# Fitting a minibinder to a staphylococcal tubby-like domain

How do you hold on to a surface where greasy side chains, charges and exposed backbone sit side by side? Burying a ring pays off, but burying a polar group without a partner costs energy. That was the problem for this 81-residue minibinder, whose target was a tubby C-terminal domain-like protein from Staphylococcus.

Target: MAYFNNEQRLVFKGRRKFPFITKKYIVNYFESEPRVTHDITIHQKLFPEKTDYPYFYFNDDCYTLRYDFFEWSTIVNEDTGSTIASWKLIREPNKQVYFELLDPTMAQHQLLFLGIFNTIFEY

Starting binder: QNSLSFLDISKDDFAELSRLFDEGKIDEAKALSERIIKELAAAYGKPDYSVDVSEAMFKRGSDGSLMIKTDKGIYAFRPKQ

Predicted structure:
């Protein structure tokens, strides 16, 4: 999947990679001001223990995806304790996603966090 | 506050699990889910891995997967392509 900004530049590209015991998703995130390319790997254990949340590193911080079965799931920065974003899937109409960026200091990266969520769920 | 794992399972297993869930045979669906996870984990070299399904809950994912919440997290079953 790929996202583009208002200038039709590639902002996000995600793909799935299958190692035997851990699923990995490879994400390419492109910033334009300043021009920066990020190669991000999302790690997800096939057979986790209770707190083995899916995670990725971005700008040296560790982010986890924490799922709620019925309500809002979150992305948390584990180095700062900040809840960065939340999302909720609504069945009607099919595949409606409500997404909120909760940390305003990360506003410039909103498409990254949305794209990571969609990559894991393959939207 | 759950871990999430997507498990690609055989089309036959997915069809049977879906049938049990759709027919409301929840205890049978729990038992099949537990067995699928245990057998799949053993095939990946984790023969001691298992989940407790006694208080498990099911729902259908928006992507068509069948999801089960266990003591170790949420497993989303999808048929192999």
């Amino acid at each position: 999947m790929a996202y583009f900004n208002n200038e039709q530049r590639l902002v996000f590209k995600g793909r799935r990679k299958f190692p035997f015991i851990t699923k990995k998703y490879i994400v390419n995130y492109f910033e334009s001001e300043p021009r920066v390319t990020h190669d991000i790997t999302i790690h997800q254990k096939l057979f986790p223990e209770k707190t083995d949340y899916p995670y990725f590193y971005f700008n040296d911080d560790c982010y986890t995806l924490r799922y709620d079965f019925f309500e809002w799931s979150t992305i948390v920065n584990e180095d700062t304790g900040s809840t960065i974003a939340s999302w909720k899937l609504i069945r009607e109409p099919n595949k409606q996603v409500y997404f909120e960026l909760l940390d305003p200091t990360m506003a410039q990266h909103q498409l990254l966090f949305l794209g990571i969520f969609n990559t894991i769920f393959e939207y | 506050q759950n871990s999430l794992s997507f498990l690609d399972i055989s089309k036959d297993d997915f069809a049977e699990l879906s049938r049990l869930f759709d027919e409301g045979k929840i205890d049978e669906a729990k038992a099949l889910s537990e067995r699928i996870i245990k057998e799949l984990a053993a095939a990946y070299g984790k023969p001691d891995y298992s989940v407790d399904v006694s208080e498990a809950m099911f729902k259908r994912g928006s992507d068509g997967s069948l999801m089960i919440k266990t003591d170790k997290g949420i497993y989303a079953f999808r048929p192999k392509q």

All structures and binding outcomes here were computed, and none was measured. Labels such as F47 always mean target residues, while binder residues are given by position.

## The N-terminal strand and its neighbours

The first candidate combined S to Y at position 3, K to R at 46 and Y to F at 49. The serine had hydrogen-bonded to the backbone of E49, K50 and D52, the lysine lay against I21 and F47, and the tyrosine touched F47 and bonded to the P48 backbone. Predicted binding fell sharply. No reliable complex emerged, though disturbing both sets of hydrogen bonds was a plausible cause.

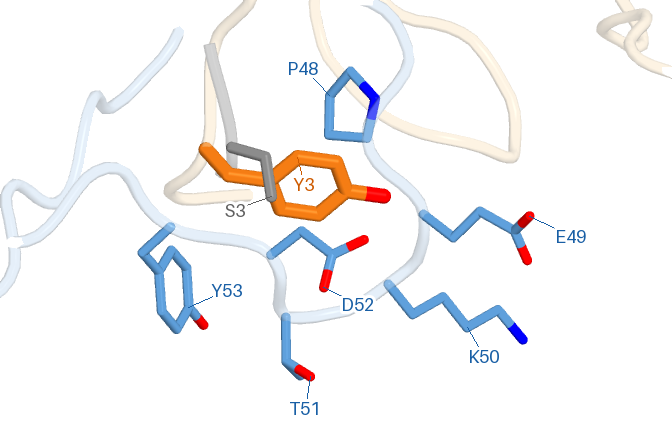
S to Y at position 3 near target P48 to Y53, with the old side chain gray, the new one orange and target residues blue. Here and below, any dashes link polar atoms that lie close in one sampled model; the text counts only contacts that most of the models share.

Next came S to R at position 3, beside that same loop, and L to E at 7, where leucine met L46 and F47. According to the model, binding dropped steeply. The placement was uncertain, but a carboxylate would probably suit that oily patch poorly.

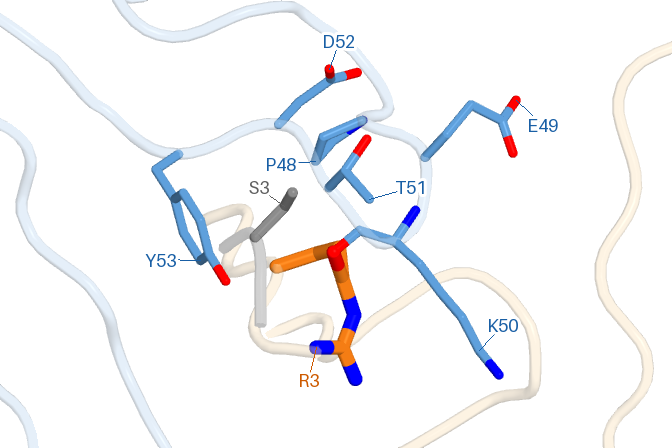
S to R at position 3, with target P48 to Y53.

Another candidate made L to N at position 4, F to W at 6 and Y to I at 49. The old side chains touched Y67 and F121, I120 and F121, and F47 and P48, respectively. Affinity was expected to be much lower. With no trustworthy pose, the three changes could not be untangled.

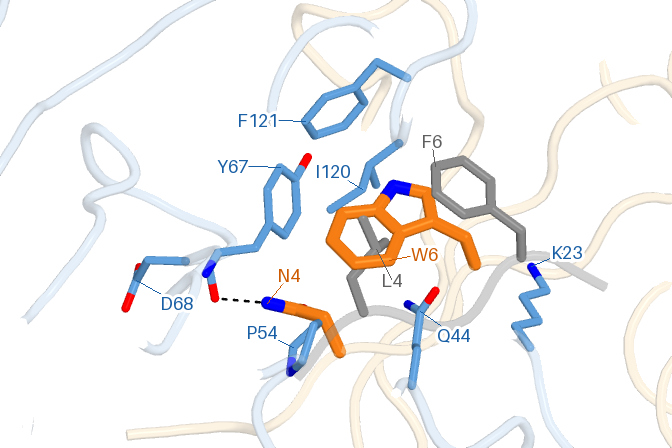
F to W at position 6 and L to N at 4, with target Q44, Y67, I120 and F121.

Then came F to N at position 6, Y to F at 44 and K to M at 72. The phenylalanine sat against I120 and F121, the tyrosine covered F20, I21, L46 and F47, and the lysine paired with E49. The prediction was rough parity, so the starting design remained the current lead. Asparagine bonded to Y25, Q44 and the I120 backbone, perhaps offsetting the lost F20 contact and salt bridge.

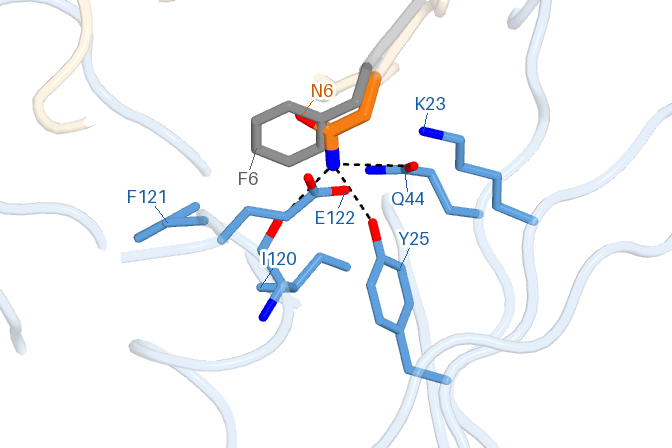
F to N at position 6, with target Y25, Q44 and I120.

S to P at position 5 was paired with Y to F at 49. The old residues had bonded to the backbones of L46 and P48, respectively. The model suggested a far looser binder. It found no dependable pose; both hydroxyls were gone, and proline tends to disrupt strands.

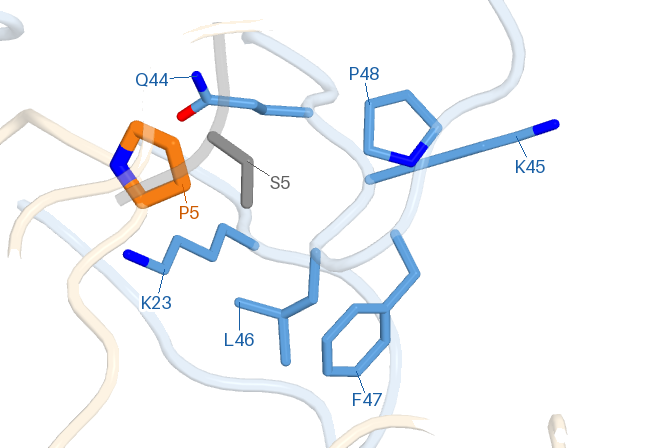
S to P at position 5, with target Q44 to P48.

F to N at position 6 returned, with D to S at 8 and S to W at 62. The phenylalanine had met I120 and F121, the aspartate grazed K23, and the serine bonded to Y123. This variant was predicted to bind more avidly and became the current lead. Asparagine found the same polar partners, the new serine brushed R16, and tryptophan spread across L89, K95, V97 and Y123. That added burial was a likely contributor, although no candidate isolated it.

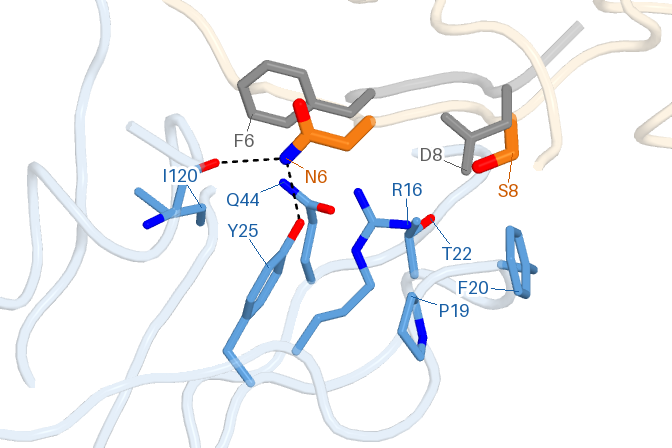
F to N at position 6 and D to S at 8, with target R16, Y25, Q44 and I120.

## Around target R66, F69 and E49

The next candidate carried Q to E at position 1, L to F at 4 and F to H at 58. Glutamine had bonded to R66, leucine touched Y67, and phenylalanine skimmed F69. Binding was expected to decrease. Glutamate formed a salt bridge with R66 and the new phenylalanine reached F121, so the contacts did not explain the loss.

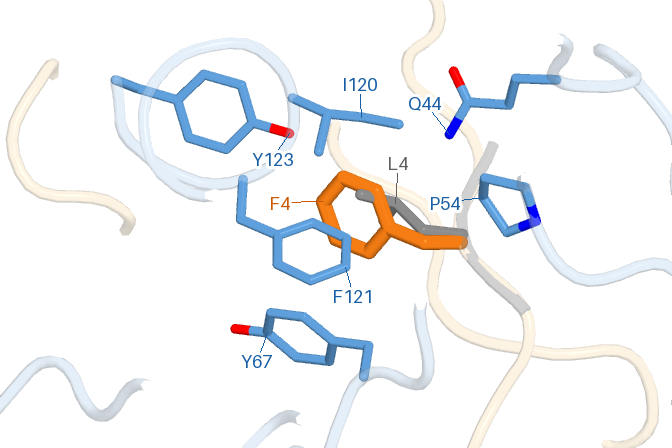
L to F at position 4, with target Y67 and F121.

I to H at position 37, at the edge of F47, came with K to S at 72, the partner of E49. Modelled binding was greatly reduced, with no convincing pose. Methionine at 72 had been tolerated in another combination, so losing the charge seemed an incomplete explanation.

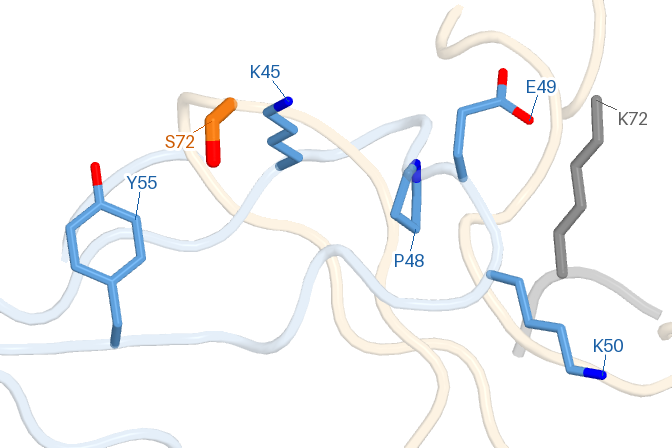
K to S at position 72, laid onto the earlier design's pose near target E49 and K50.

S to T at position 5, M to V at 57 and F to K at 58 followed. Serine had bonded to the L46 backbone, methionine spanned F69 and F70, and phenylalanine only grazed F69. Affinity was expected to fall heavily. Threonine missed that hydrogen bond, valine no longer reached F70 and lysine found no lasting partner, any of which could have contributed.

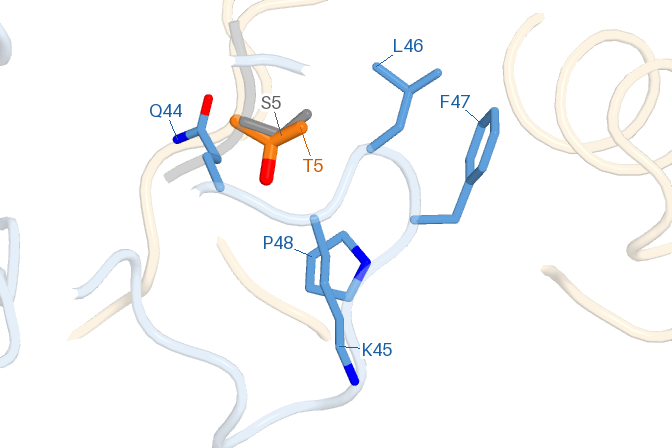
S to T at position 5, with target L46 and P48.

## The position 62 loop and the N-terminus

One candidate combined F to V at position 58, W to I at 62 and K to L at 72, whose old residues met the edge of F69, the L89/V97 patch and E49, respectively. The result was a large predicted loss. Isoleucine reached R91 but not V97, and leucine traded the salt bridge for contact with K50. Less burial and lost charge pairing may have added up.

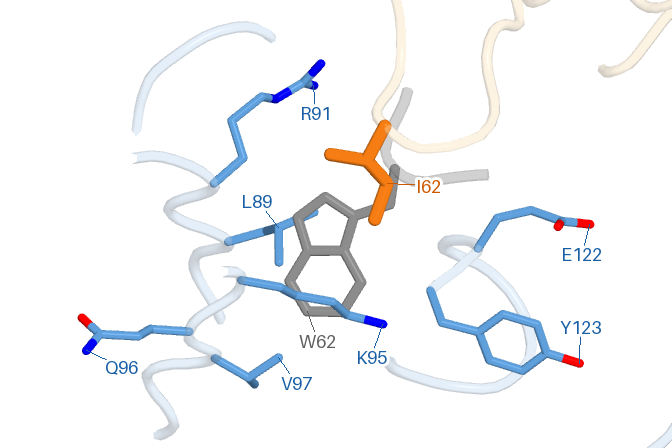
W to I at position 62, with target L89, R91, K95, V97 and Y123.

Y to H at position 49 and W to Y at 62 altered the contacts with P48 and that same patch, while K to S at 80 changed a residue with no stable partner. The model suggested a looser binder. Histidine kept F47 but lost P48, and tyrosine missed L89 and V97, so ring character alone was apparently insufficient.

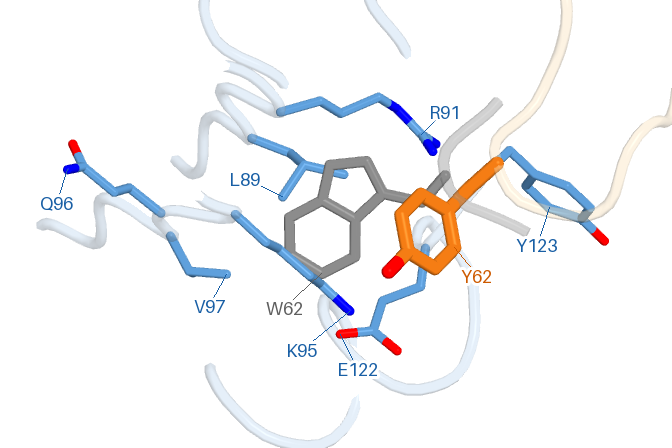
W to Y at position 62, with target L89, K95, V97 and Y123.

Q to R at position 1, which had bonded to R66, came with D to S at 71, which grazed K50. The variant was predicted to bind far less avidly. Arginine gained a salt bridge with D68, but the bond to R66 vanished, as did the one from position 6 to I120. The contacts did not clearly account for so large a drop.

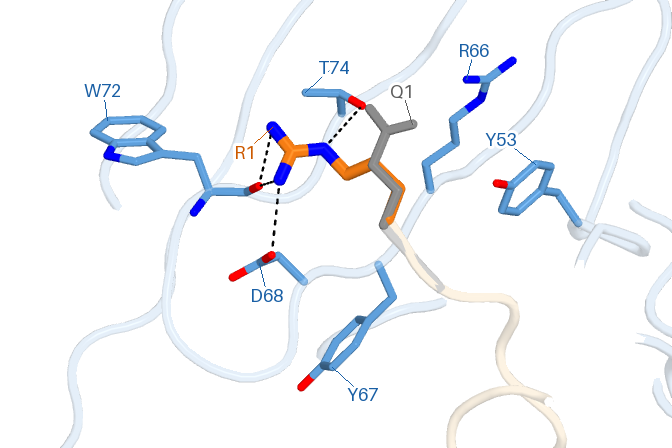
Q to R at position 1, with target R66, D68 and W72.

Next were Q to L at position 1, L to V at 40 and W to G at 62, previously against R66, F47 and the L89/V97 patch, respectively. Binding was expected to decline. Leucine touched R66 and D68 without hydrogen bonding, valine retained F47, and glycine made only a backbone bond to Y123. Losing the indole's burial probably contributed.

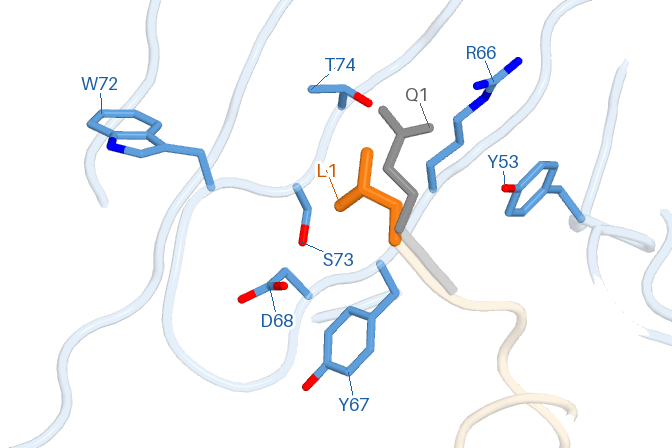
Q to L at position 1, with target R66 and D68.

## The surface around target F47

A to L at position 41 accompanied Y to S at 44. Both old residues touched F47, and the tyrosine also met L46. According to the model, binding weakened greatly. The new leucine still met F47, but serine hardly reached it and position 7 lost it, suggesting that the hydrophobic cluster had loosened.

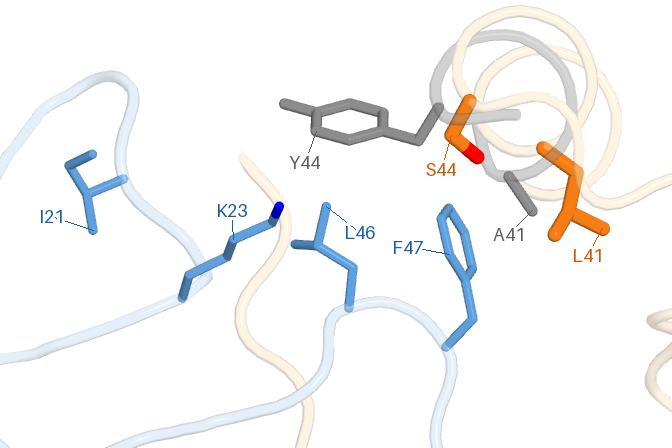
Y to S at position 44 and A to L at 41, with target L46 and F47.

L to M at position 7, against L46 and F47, came with F to L at 58, at the fringe of F69. The pair was expected to raise affinity and became the current lead. Both residues kept the same partners, so the contacts left the gain unexplained. Flexible methionine may simply have fitted better.

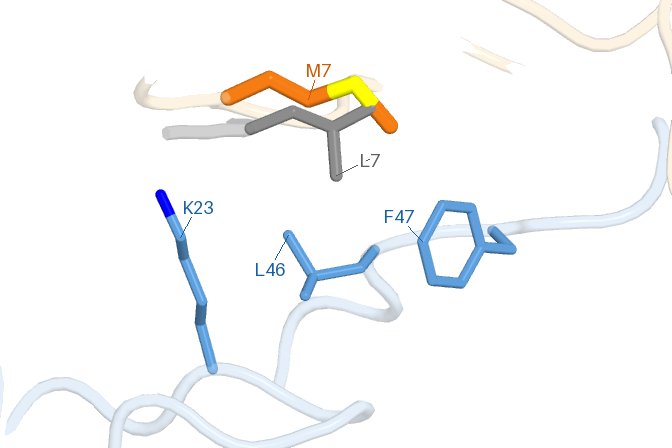
L to M at position 7, with target L46 and F47.

Then came Y to L at position 49, K to M at 69 and Y to V at 75. Both tyrosines had touched P48, and the lysine lay along F69. Predicted affinity took a large loss. No credible pose resulted, possibly because aromatic rings nestle well against proline and both were removed.

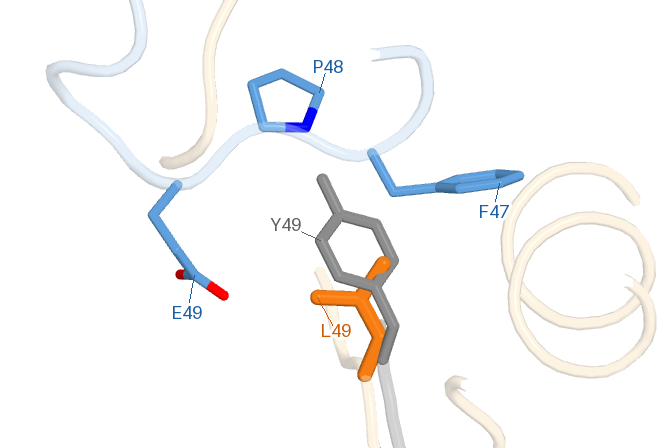
Y to L at position 49, laid onto the earlier design's pose near target F47, P48 and E49.

## The helix and the flanking loops

Y to F at position 44 was paired with W to S at 62. In the current lead, tyrosine covered F20, I21, L46 and F47, while tryptophan lay across the L89/V97 patch and bonded to the I90 and Q96 backbone. The model pointed to a far looser binder. The pose shifted, leaving phenylalanine only F47, and serine only L89 and R91. Since phenylalanine at 44 had been tolerated in an earlier combination, the tryptophan was the likelier loss.

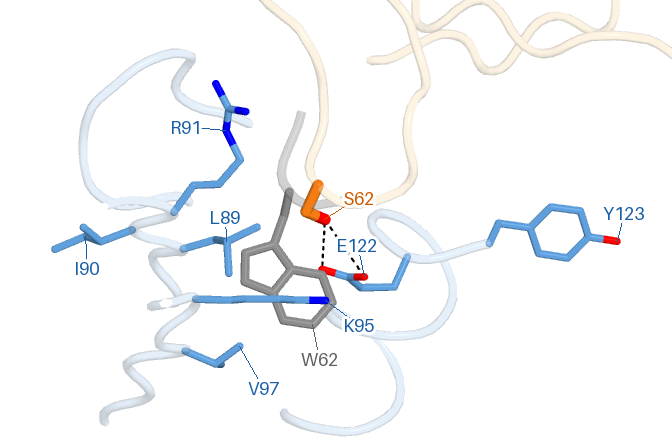
W to S at position 62, with target L89, I90, R91 and V97.

A to G at position 41 and Y to E at 44, both against F47, came with D to G at 63, against Y123. Much less avid binding was predicted. Glutamate lost F20 and I21, both glycines made only faint contact, and position 62 lost its bonds to I90 and Q96. A charge beside L46 and F47 was probably costly, and glycine can destabilise a helix.

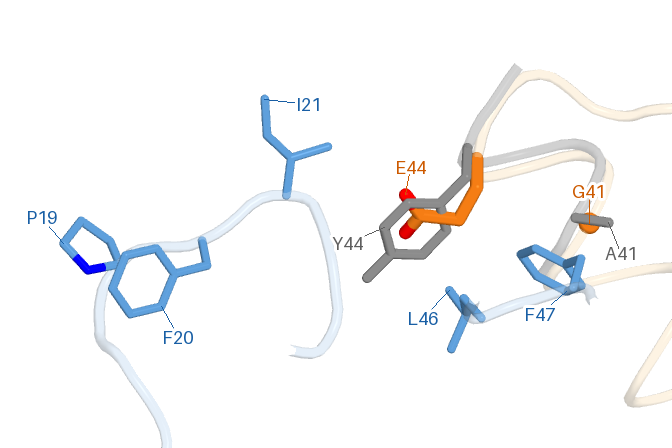
Y to E at position 44 and A to G at 41, with target F20, I21, L46 and F47.

N to I at position 2, S to D at 8 and G to Y at 61 changed residues that bonded to the Y67 backbone, brushed R16 and K23, and bonded to R91, respectively. Binding was expected to fall sharply, and the pose was unresolved. Isoleucine cannot make asparagine's side-chain bond, and tyrosine may have crowded the glycine's site.

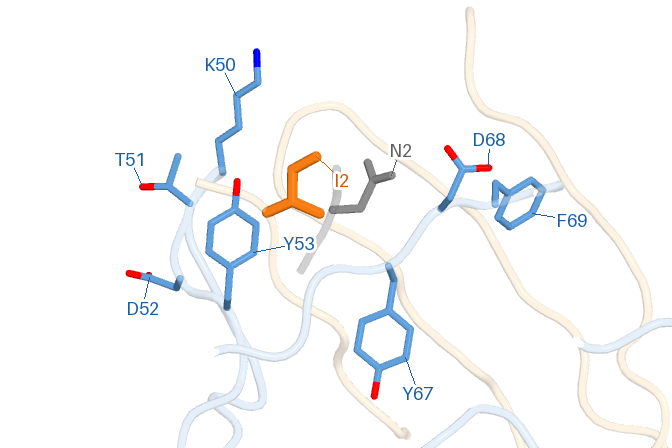
N to I at position 2, laid onto the earlier design's pose near target Y67, D68 and F69.

## What this target wants

The best design carried F to N at position 6, L to M at 7, D to S at 8, F to L at 58 and S to W at 62. It was predicted to bind far better than the start, with a confidently modelled interface.

Final binder: QNSLSNMSISKDDFAELSRLFDEGKIDEAKALSERIIKELAAAYGKPDYSVDVSEAMLKRGWDGSLMIKTDKGIYAFRPKQ

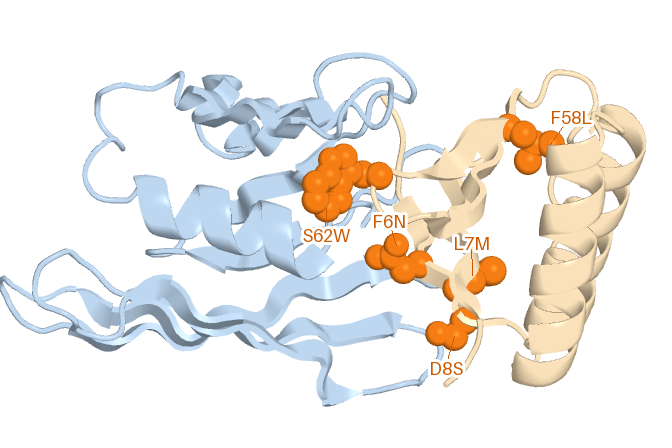
The final complex, with the target pale blue, the binder pale orange and the side chains that differ from the start as orange spheres.

Substitutions always came in groups, so preferences at single positions remain inferences. The predictions favored an N-terminal strand rich in hydrogen bonds: glutamine at 1 for R66, asparagine at 2 for Y67, small serines at 3 and 5, and asparagine at 6 for Y25, Q44 and I120.

They also favored hydrophobic cover for L46, F47 and P48, from methionine at 7 and tyrosines at 44, 49 and 75. Methionine at 57 reached F69 and F70, lysine at 72 paired with E49, and tryptophan at 62, next to glycine at 61, covered L89 and V97.

The predictions argued against charges facing L46 and F47, proline in the first strand, bulk at 3, replacing the tyrosine at 49 and shrinking the tryptophan at 62. A new salt bridge at position 1 did not rescue either candidate that formed one.